Interviewer: The target is a ribosome recycling factor domain-containing protein from Pseudomonadota: MNDEFDIENIRKRMNGALESVKNDFKSLRTGRASSSILDNITVEVYGSKLPISQCATINIPEPRLITINVWDKENVSAIEKSIQNSGLGINPVTEGNLITSSIT

The starting nanobody, numbered sequentially like the target, is: QVQLVESGGGLVRTGGSLRLSCAASGSDSTIAIAKWYRQAPGLQREWIATILLDGTAVYASSVEGRFTGSRENEETVYLYLNNLEPEDTAVYYCEVIAKATGESYWGQGTQVTVSS

The predicted pose of the binder on its target:
């Protein structure tokens, strides 16, 4: 049977893509913090969906630490929940306007 | 301390336009977030717009398409009120959140009156 789309080649490509994704997750779990890790997280505030960077100052004071200084105190809870629900495995801890997250 | 000066209100006919201004001054007066509210007689204060640090604005559905918020600079924002209707008659308030401190400051309000 001539598999015109070459199932074995497709399977190899799919396995390679899966392995790349697994390596990216492992790098995140053991790598250095980057503000880009939050780029895809949106927060529902002011009746709109906004990226965290439009609601807070994001800093990386240490290799595995992200700090998020929320400008509007009313948004702190919403931002914290959005981070928790993102599935990135980041453990936010909140004190006042400041959300601190460590990457494990 | 941050001090706010609100201006631009007044009397205008239905269909008219006004530009409200909110200017912060004092030490550490950079505005991270500016919010516009209004309060008509006998009603609760209503949020109508928020202007972010980068100048992006978001609006309540009641004013979207007619009102435009903008940021002149780090210390001054505007609210353009277009196609005004009598139902827009209210005292308009500016609240700013200072970037350096996260503290909130309010103006004293400016009256907007829209005649038929």
């Amino acid at each position: 049977m001539n598999d015109e789309f070459d199932i074995e080649n497709i399977r190899k490509r799919m396995n390679g893509a899966l392995e790349s994704v697994k390596n990216d997750f492992k790098s995140l779990r053991t790598g250095r913090a980057s503000s880009s890790i939050l780029d895809n997280i949106t927060v529902e505030v002011y009746g709109s969906k906004l990226p965290i960077s439009q609601c807070a100052t994001i800093n990386i004071p240490e290799p595995r630490l992200i700090t998020i200084n929320v400008w509007d105190k009313e948004n702190v809870s919403a931002i914290e929940k959005s981070i928790q629900n993102s599935g990135l495995g980041i453990n936010p801890v909140t004190e006042g306007n400041l959300i601190t997250s460590s990457i494990t | 301390q941050v001090q706010l000066v609100e201006s631009g209100g007044g009397l205008v006919r239905t269909g008219g336009s006004l530009r409200l201004s909110c200017a912060a001054s004092g030490s550490d007066s950079t505005i991270a977030i500016a919010k516009w509210y209004r309060q008509a007689p006998g009603l609760q204060r209503e949020w109508i717009a928020t202007i972010l640090l980068d100048g992006t604005a978001v609006y309540a559905s009641s004013v979207e398409g007619r009102f435009t918020g903008s940021r002149e600079n780090e210390e001054t924002v505007y609210l353009y009120l277009n196609n005004l209707e009598p139902e827009d008659t209210a005292v308009y308030y500016c609240e700013v959140i200072a970037k350096a401190t996260g503290e909130s400051y309010w103006g004293q309000g400016t009256q907007v009156t829209v005649s038929s």

Designer: All structures and effects on binding discussed here are computed predictions, not measurements.

Interviewer: The first variant changes the binder's T to S at position 50, L to R at 53 and K to L at 99. What happens?

Designer: Beforehand, T50 touches target Y46, L53 touches target W71, and K99 has no steady partner. The variant is predicted to stabilize the complex and becomes the running best. S50 and R53 keep those contacts, while L99 reaches W71. Extra nonpolar contact may help, though all three substitutions arrive together.

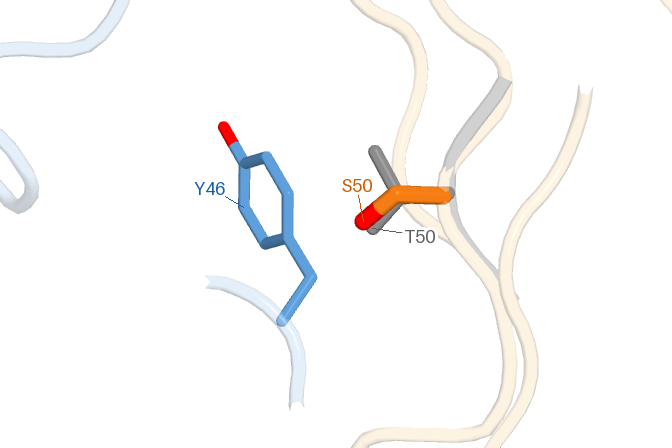
T to S at position 50 beside target Y46, with the old side chain gray, the new orange and target residues blue. Here and below, any dashes link polar atoms that lie close in one sampled model; a bond that most other predictions lack is treated as absent in the text.

Interviewer: On that background, what about K to L at position 35, D to G at 54 and I to V at 97?

Designer: Binder K35 touches target Y46 and forms salt bridges with target D72 and E74. D54 hydrogen-bonds to target Q54, and I97 meets D72. This combination is predicted to destabilize the complex greatly, leaving no reliable binding arrangement. Losing the charge pairing is one plausible cause.

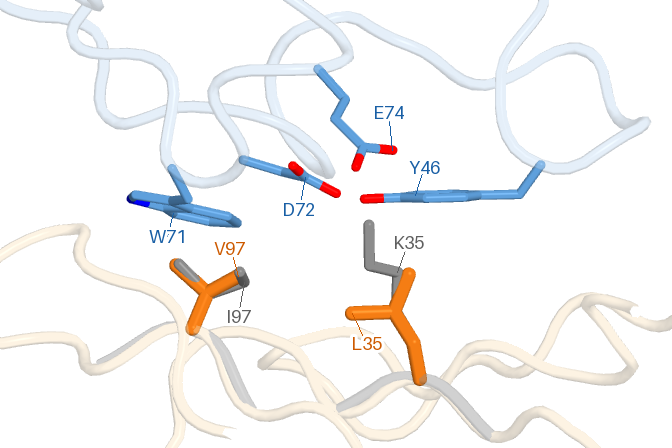
K to L at position 35 and I to V at 97, overlaid on the earlier pose near target Y46, D72 and E74.

Interviewer: And A to G at position 34 with Y to P at 59?

Designer: Neither binder residue steadily touches the target. The pair is predicted to stabilize the complex and is carried forward. The replacements make no steady contact either, while K35 loses target Y46 and binder L52 loses target Q54, so contacts don't explain the gain.

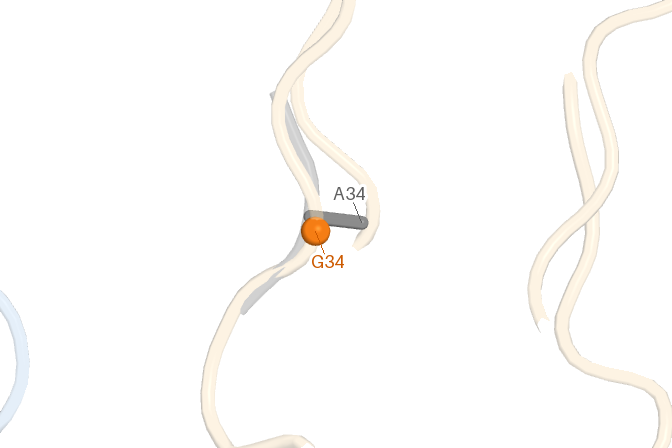
A to G at position 34, with no target residue close enough to show.

Interviewer: What about L to E at position 52 with V to A at 58?

Designer: Both binder residues rest against target Y46, and L52 also meets target L50. Strong destabilization is predicted, without a dependable pose. A charge and a smaller side chain probably suit this nonpolar patch poorly.

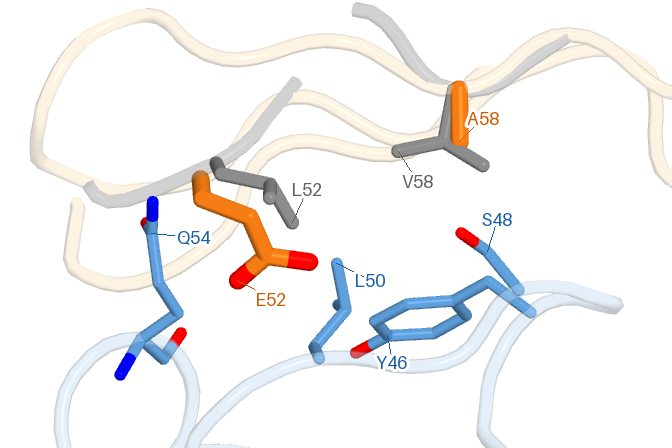
L to E at position 52 and V to A at 58, overlaid on the earlier pose near target Y46 and L50.

Interviewer: Suppose the only substitution is L to T at position 52?

Designer: Replacing that leucine against target Y46 and L50 is predicted to destabilize the complex severely. T52 instead hydrogen-bonds to target Q54, and binder K35 and D54 gain contacts, but these apparently cannot replace leucine's hydrophobic packing.

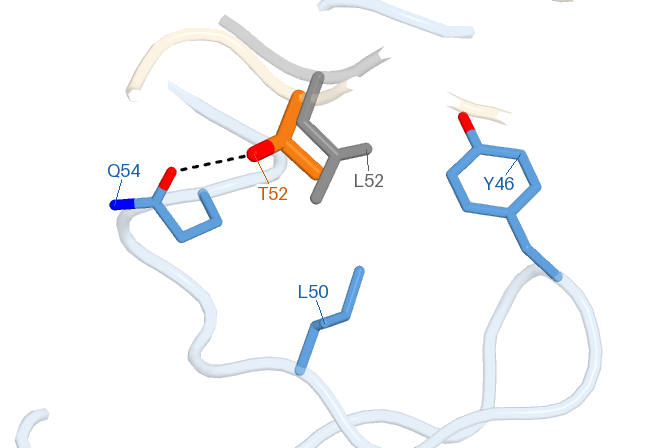
L to T at position 52 near target Y46, L50 and Q54.

Interviewer: How about A to R at position 32, I to P at 33 and I to V at 97?

Designer: All three original residues touch target W71, and I97 also touches target D72. The variant is predicted to destabilize the complex greatly, and its placement is uncertain. Arginine's bulk or proline's backbone constraint could disrupt the fit around W71.

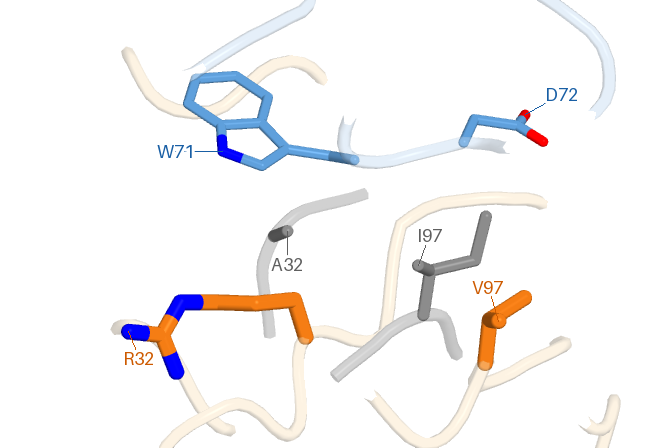
I to V at position 97 and A to R at 32, overlaid on the earlier pose near target W71 and D72.

Interviewer: And D to H at position 54 with V to Y at 58?

Designer: D54 supplies the hydrogen bond to target Q54, while V58 lies against target Y46. Here the prediction is a large destabilization, with no trustworthy pose. The bond may be lost, or tyrosine may crowd Y46.

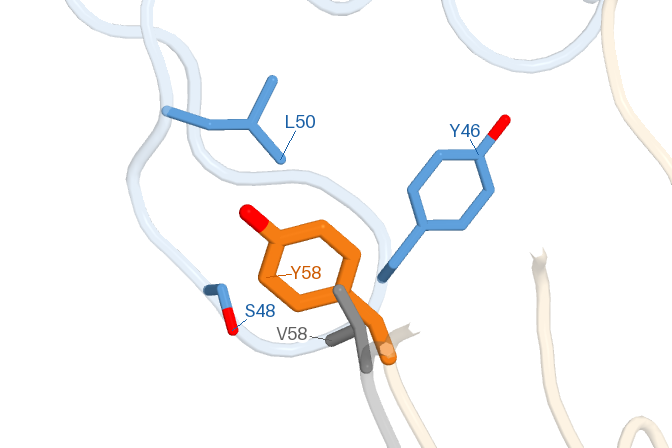
V to Y at position 58 near target Y46, S48 and L50.

Interviewer: What follows from L to E at position 52, D to I at 54 and L to K at 99?

Designer: On the target, these positions contact Y46 and L50, Q54, and W71, respectively. Together the substitutions are predicted to destabilize the complex sharply. No clear pose emerges, perhaps because two packing leucines become charged.

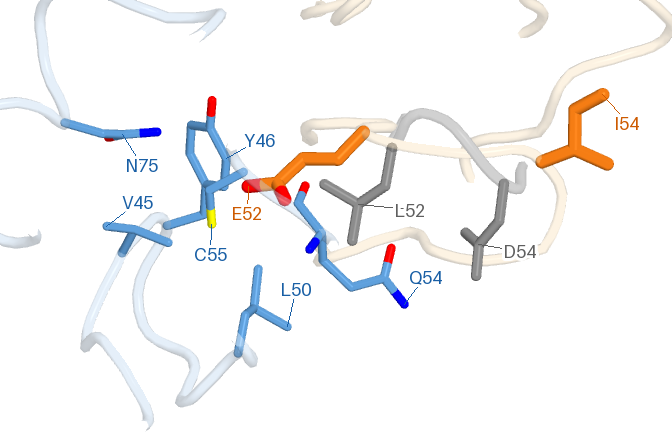
L to E at position 52 and D to I at 54, overlaid on the earlier pose near target Y46, L50 and Q54.

Interviewer: Take I to N at position 97 with L to Y at 99. How does that fare?

Designer: Both old side chains lean on target W71, with I97 also against target D72. The pair is predicted to destabilize the complex. Both replacements still touch W71; binder N97 hydrogen-bonds to its backbone, and Y99 makes backbone hydrogen bonds with target T57 and W71. However, K35 loses its salt bridge to target E74, which may outweigh those additions.

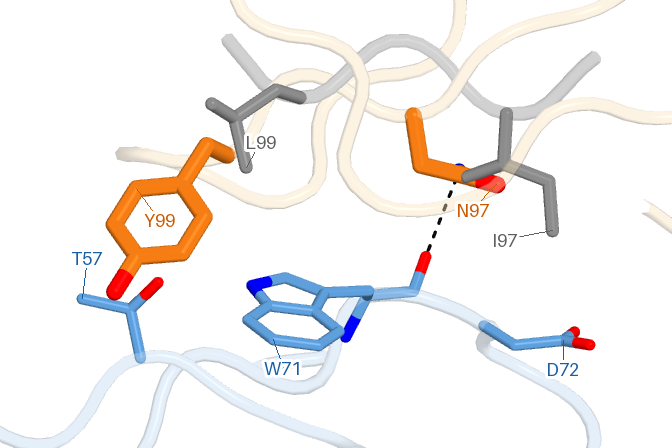
I to N at position 97 and L to Y at 99 near target T57, W71 and D72.

Interviewer: What about K to R at position 35, S to R at 50 and G to W at 102?

Designer: K35 pairs with target D72 and E74, S50 meets target Y46, and G102 grazes target W71. These substitutions are predicted to destabilize the complex greatly, leaving the pose unresolved. All three add bulk, so crowding is plausible.

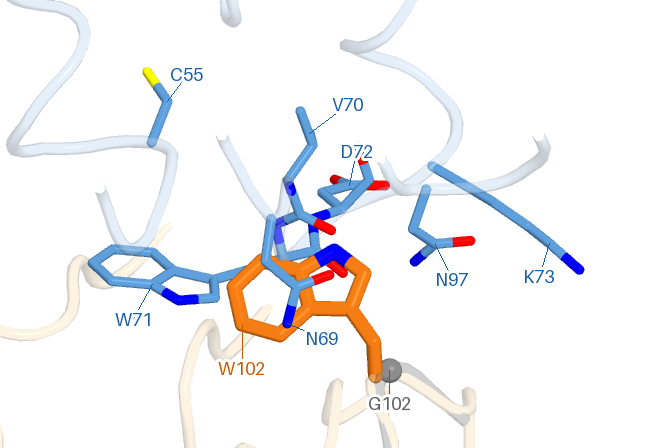
G to W at position 102, overlaid on the earlier pose near target N69, W71 and N97.

Interviewer: And I to L at position 33 alone?

Designer: Binder I33 sits against target W71. Its isomer is predicted to destabilize the complex strongly. L33 touches target W71 and D72, and L99 gains a backbone hydrogen bond with target T57, but the binder shifts. Its W47 and S50 leave target Y46, and K35 loses target E74. Isoleucine's branching seems to matter for seating the whole interface.

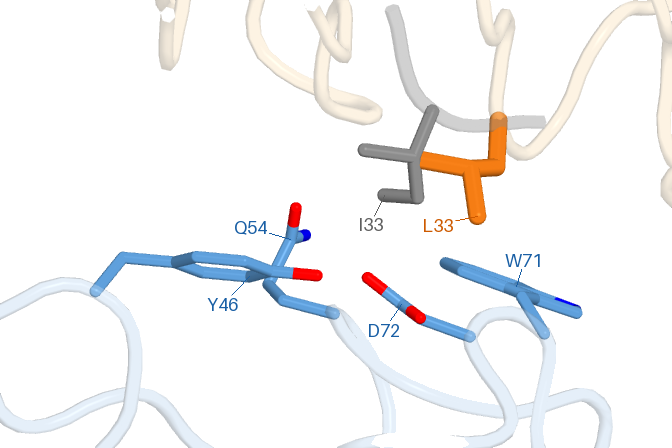
I to L at position 33 with target Y46, Q54, W71 and D72.

Interviewer: What does D to I at position 54 do by itself?

Designer: It replaces the hydrogen-bonding partner of target Q54, and is predicted to destabilize the complex severely. I54 still touches Q54, but its side chain cannot bond to the amide, suggesting that polarity matters here.

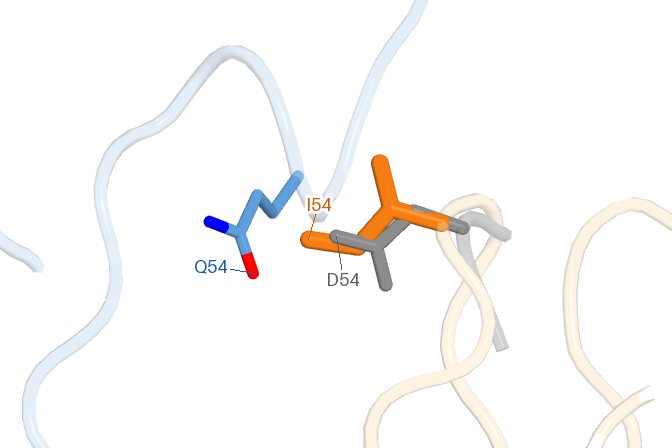
D to I at position 54 beside target Q54.

Interviewer: And L to T at position 99?

Designer: Binder L99 lies against target W71. A large destabilization is predicted. Threonine keeps no steady contact, probably being too short to reach the ring.

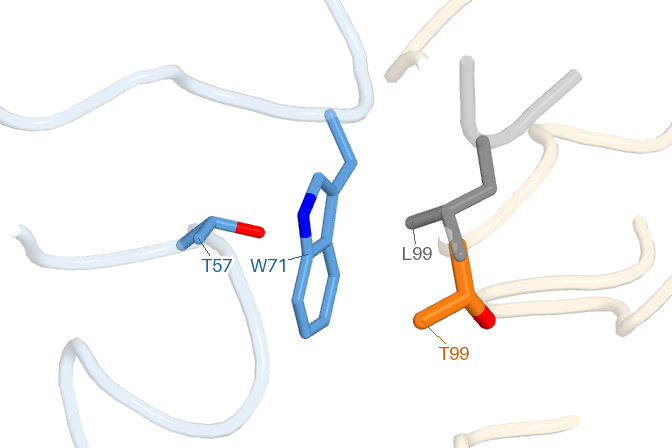
L to T at position 99 near target T57 and W71.

Interviewer: How does G to N at position 102 fare?

Designer: The glycine only brushes target W71. Asparagine is predicted to stabilize the complex and joins the running best. It hydrogen-bonds to target N69 and touches target N97, so a modest amide appears to suit this polar spot.

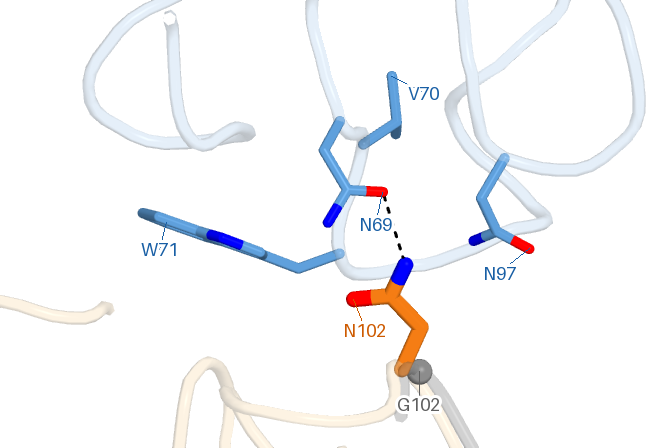
G to N at position 102 near target N69, W71 and N97.

Interviewer: From there, what about S to L at position 50 with L to V at 52?

Designer: Both positions contact target Y46, and L52 here also reaches target L50 and Q54. The variant is predicted to destabilize the complex greatly. The new leucine keeps Y46, but V52 retains only Q54. Binder V58 loses Y46, and N102 loses target N97. Binder R53 and D54 gain backbone hydrogen bonds with Q54, while D54's original bond disappears. Shortening residue 52 again looks costly, though it isn't isolated here.

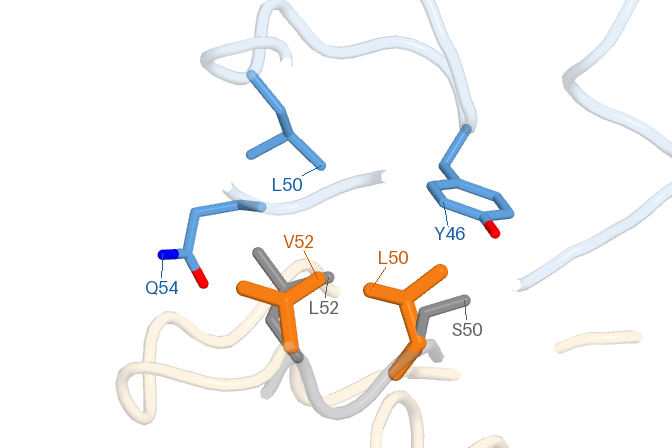
L to V at position 52 and S to L at 50 near target Y46, L50 and Q54.

Interviewer: And I to A at position 97?

Designer: Binder I97 spans target W71 and D72. Trimming it is predicted to destabilize the complex. Alanine scarcely reaches either, probably leaving a gap.

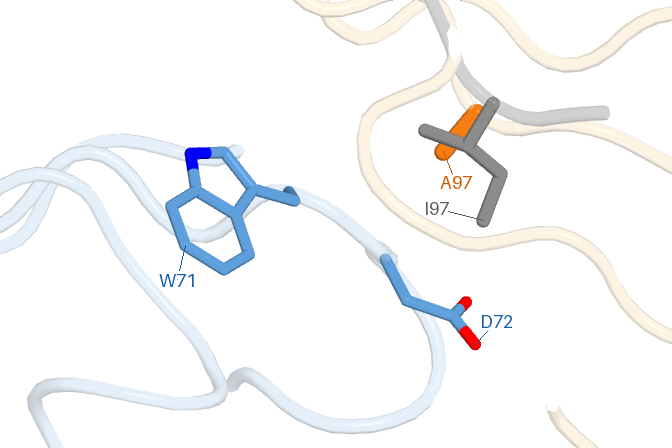
I to A at position 97 near target W71 and D72.

Interviewer: What about D to G at position 28 with S to T at 50?

Designer: Binder D28 has no steady partner, and S50 touches target Y46. Predicted stability is essentially unchanged, so the running best stays. G28 remains unengaged and T50 keeps Y46, suggesting that either small hydroxyl side chain fits.

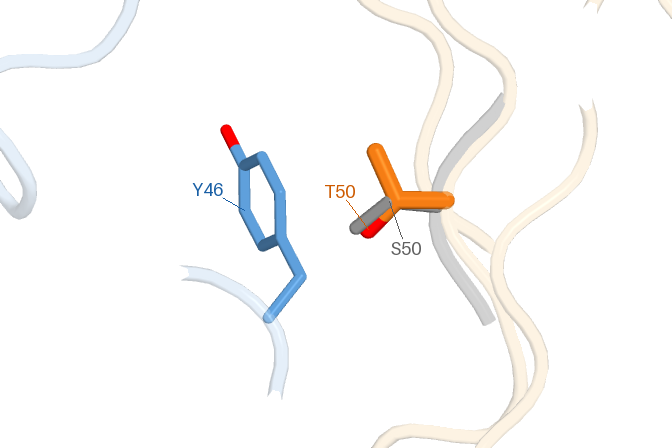
S to T at position 50 beside target Y46.

Interviewer: Which design comes out best overall?

Designer: The one carrying G34, S50, R53, P59, L99 and N102. It is predicted to form a far more stable complex than the starting nanobody, with a confidently modelled interface: QVQLVESGGGLVRTGGSLRLSCAASGSDSTIAIGKWYRQAPGLQREWIASILRDGTAVPASSVEGRFTGSRENEETVYLYLNNLEPEDTAVYYCEVIALATNESYWGQGTQVTVSS

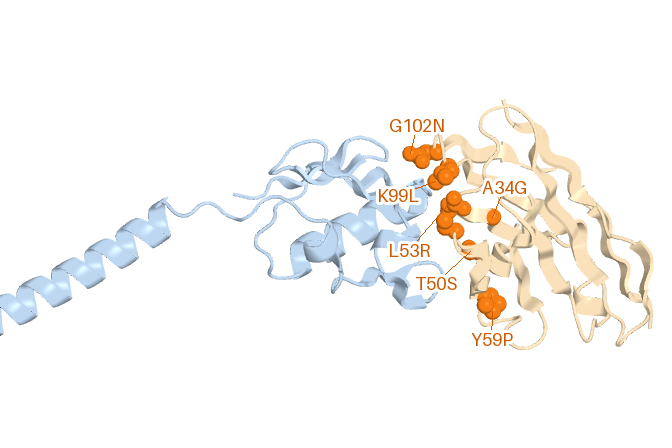
The final complex, with the target pale blue, the binder pale orange and side chains differing from the start as orange spheres.

Interviewer: So what does this target want from a binder?

Designer: The predictions favor close packing around two target aromatics. W71 is surrounded by binder A32, I33, R53, I97 and L99, with single substitutions supporting isoleucine at 33 and 97 and leucine at 99. Y46 is met by binder K35, W47, S50, L52 and V58, where leucine at 52 appears important and serine or threonine seems acceptable at 50.

They also favor polar partners nearby: binder D54 for target Q54, N102 for target N69, and probably a positive K35 for target D72 and E74, although K35 never changes alone. They argue against shortening the hydrophobic side chains, altering the branching at 33 or making 54 nonpolar. Less directly, the combined substitutions warn against charge at 52 and bulk at 32, 50, 58 or 102.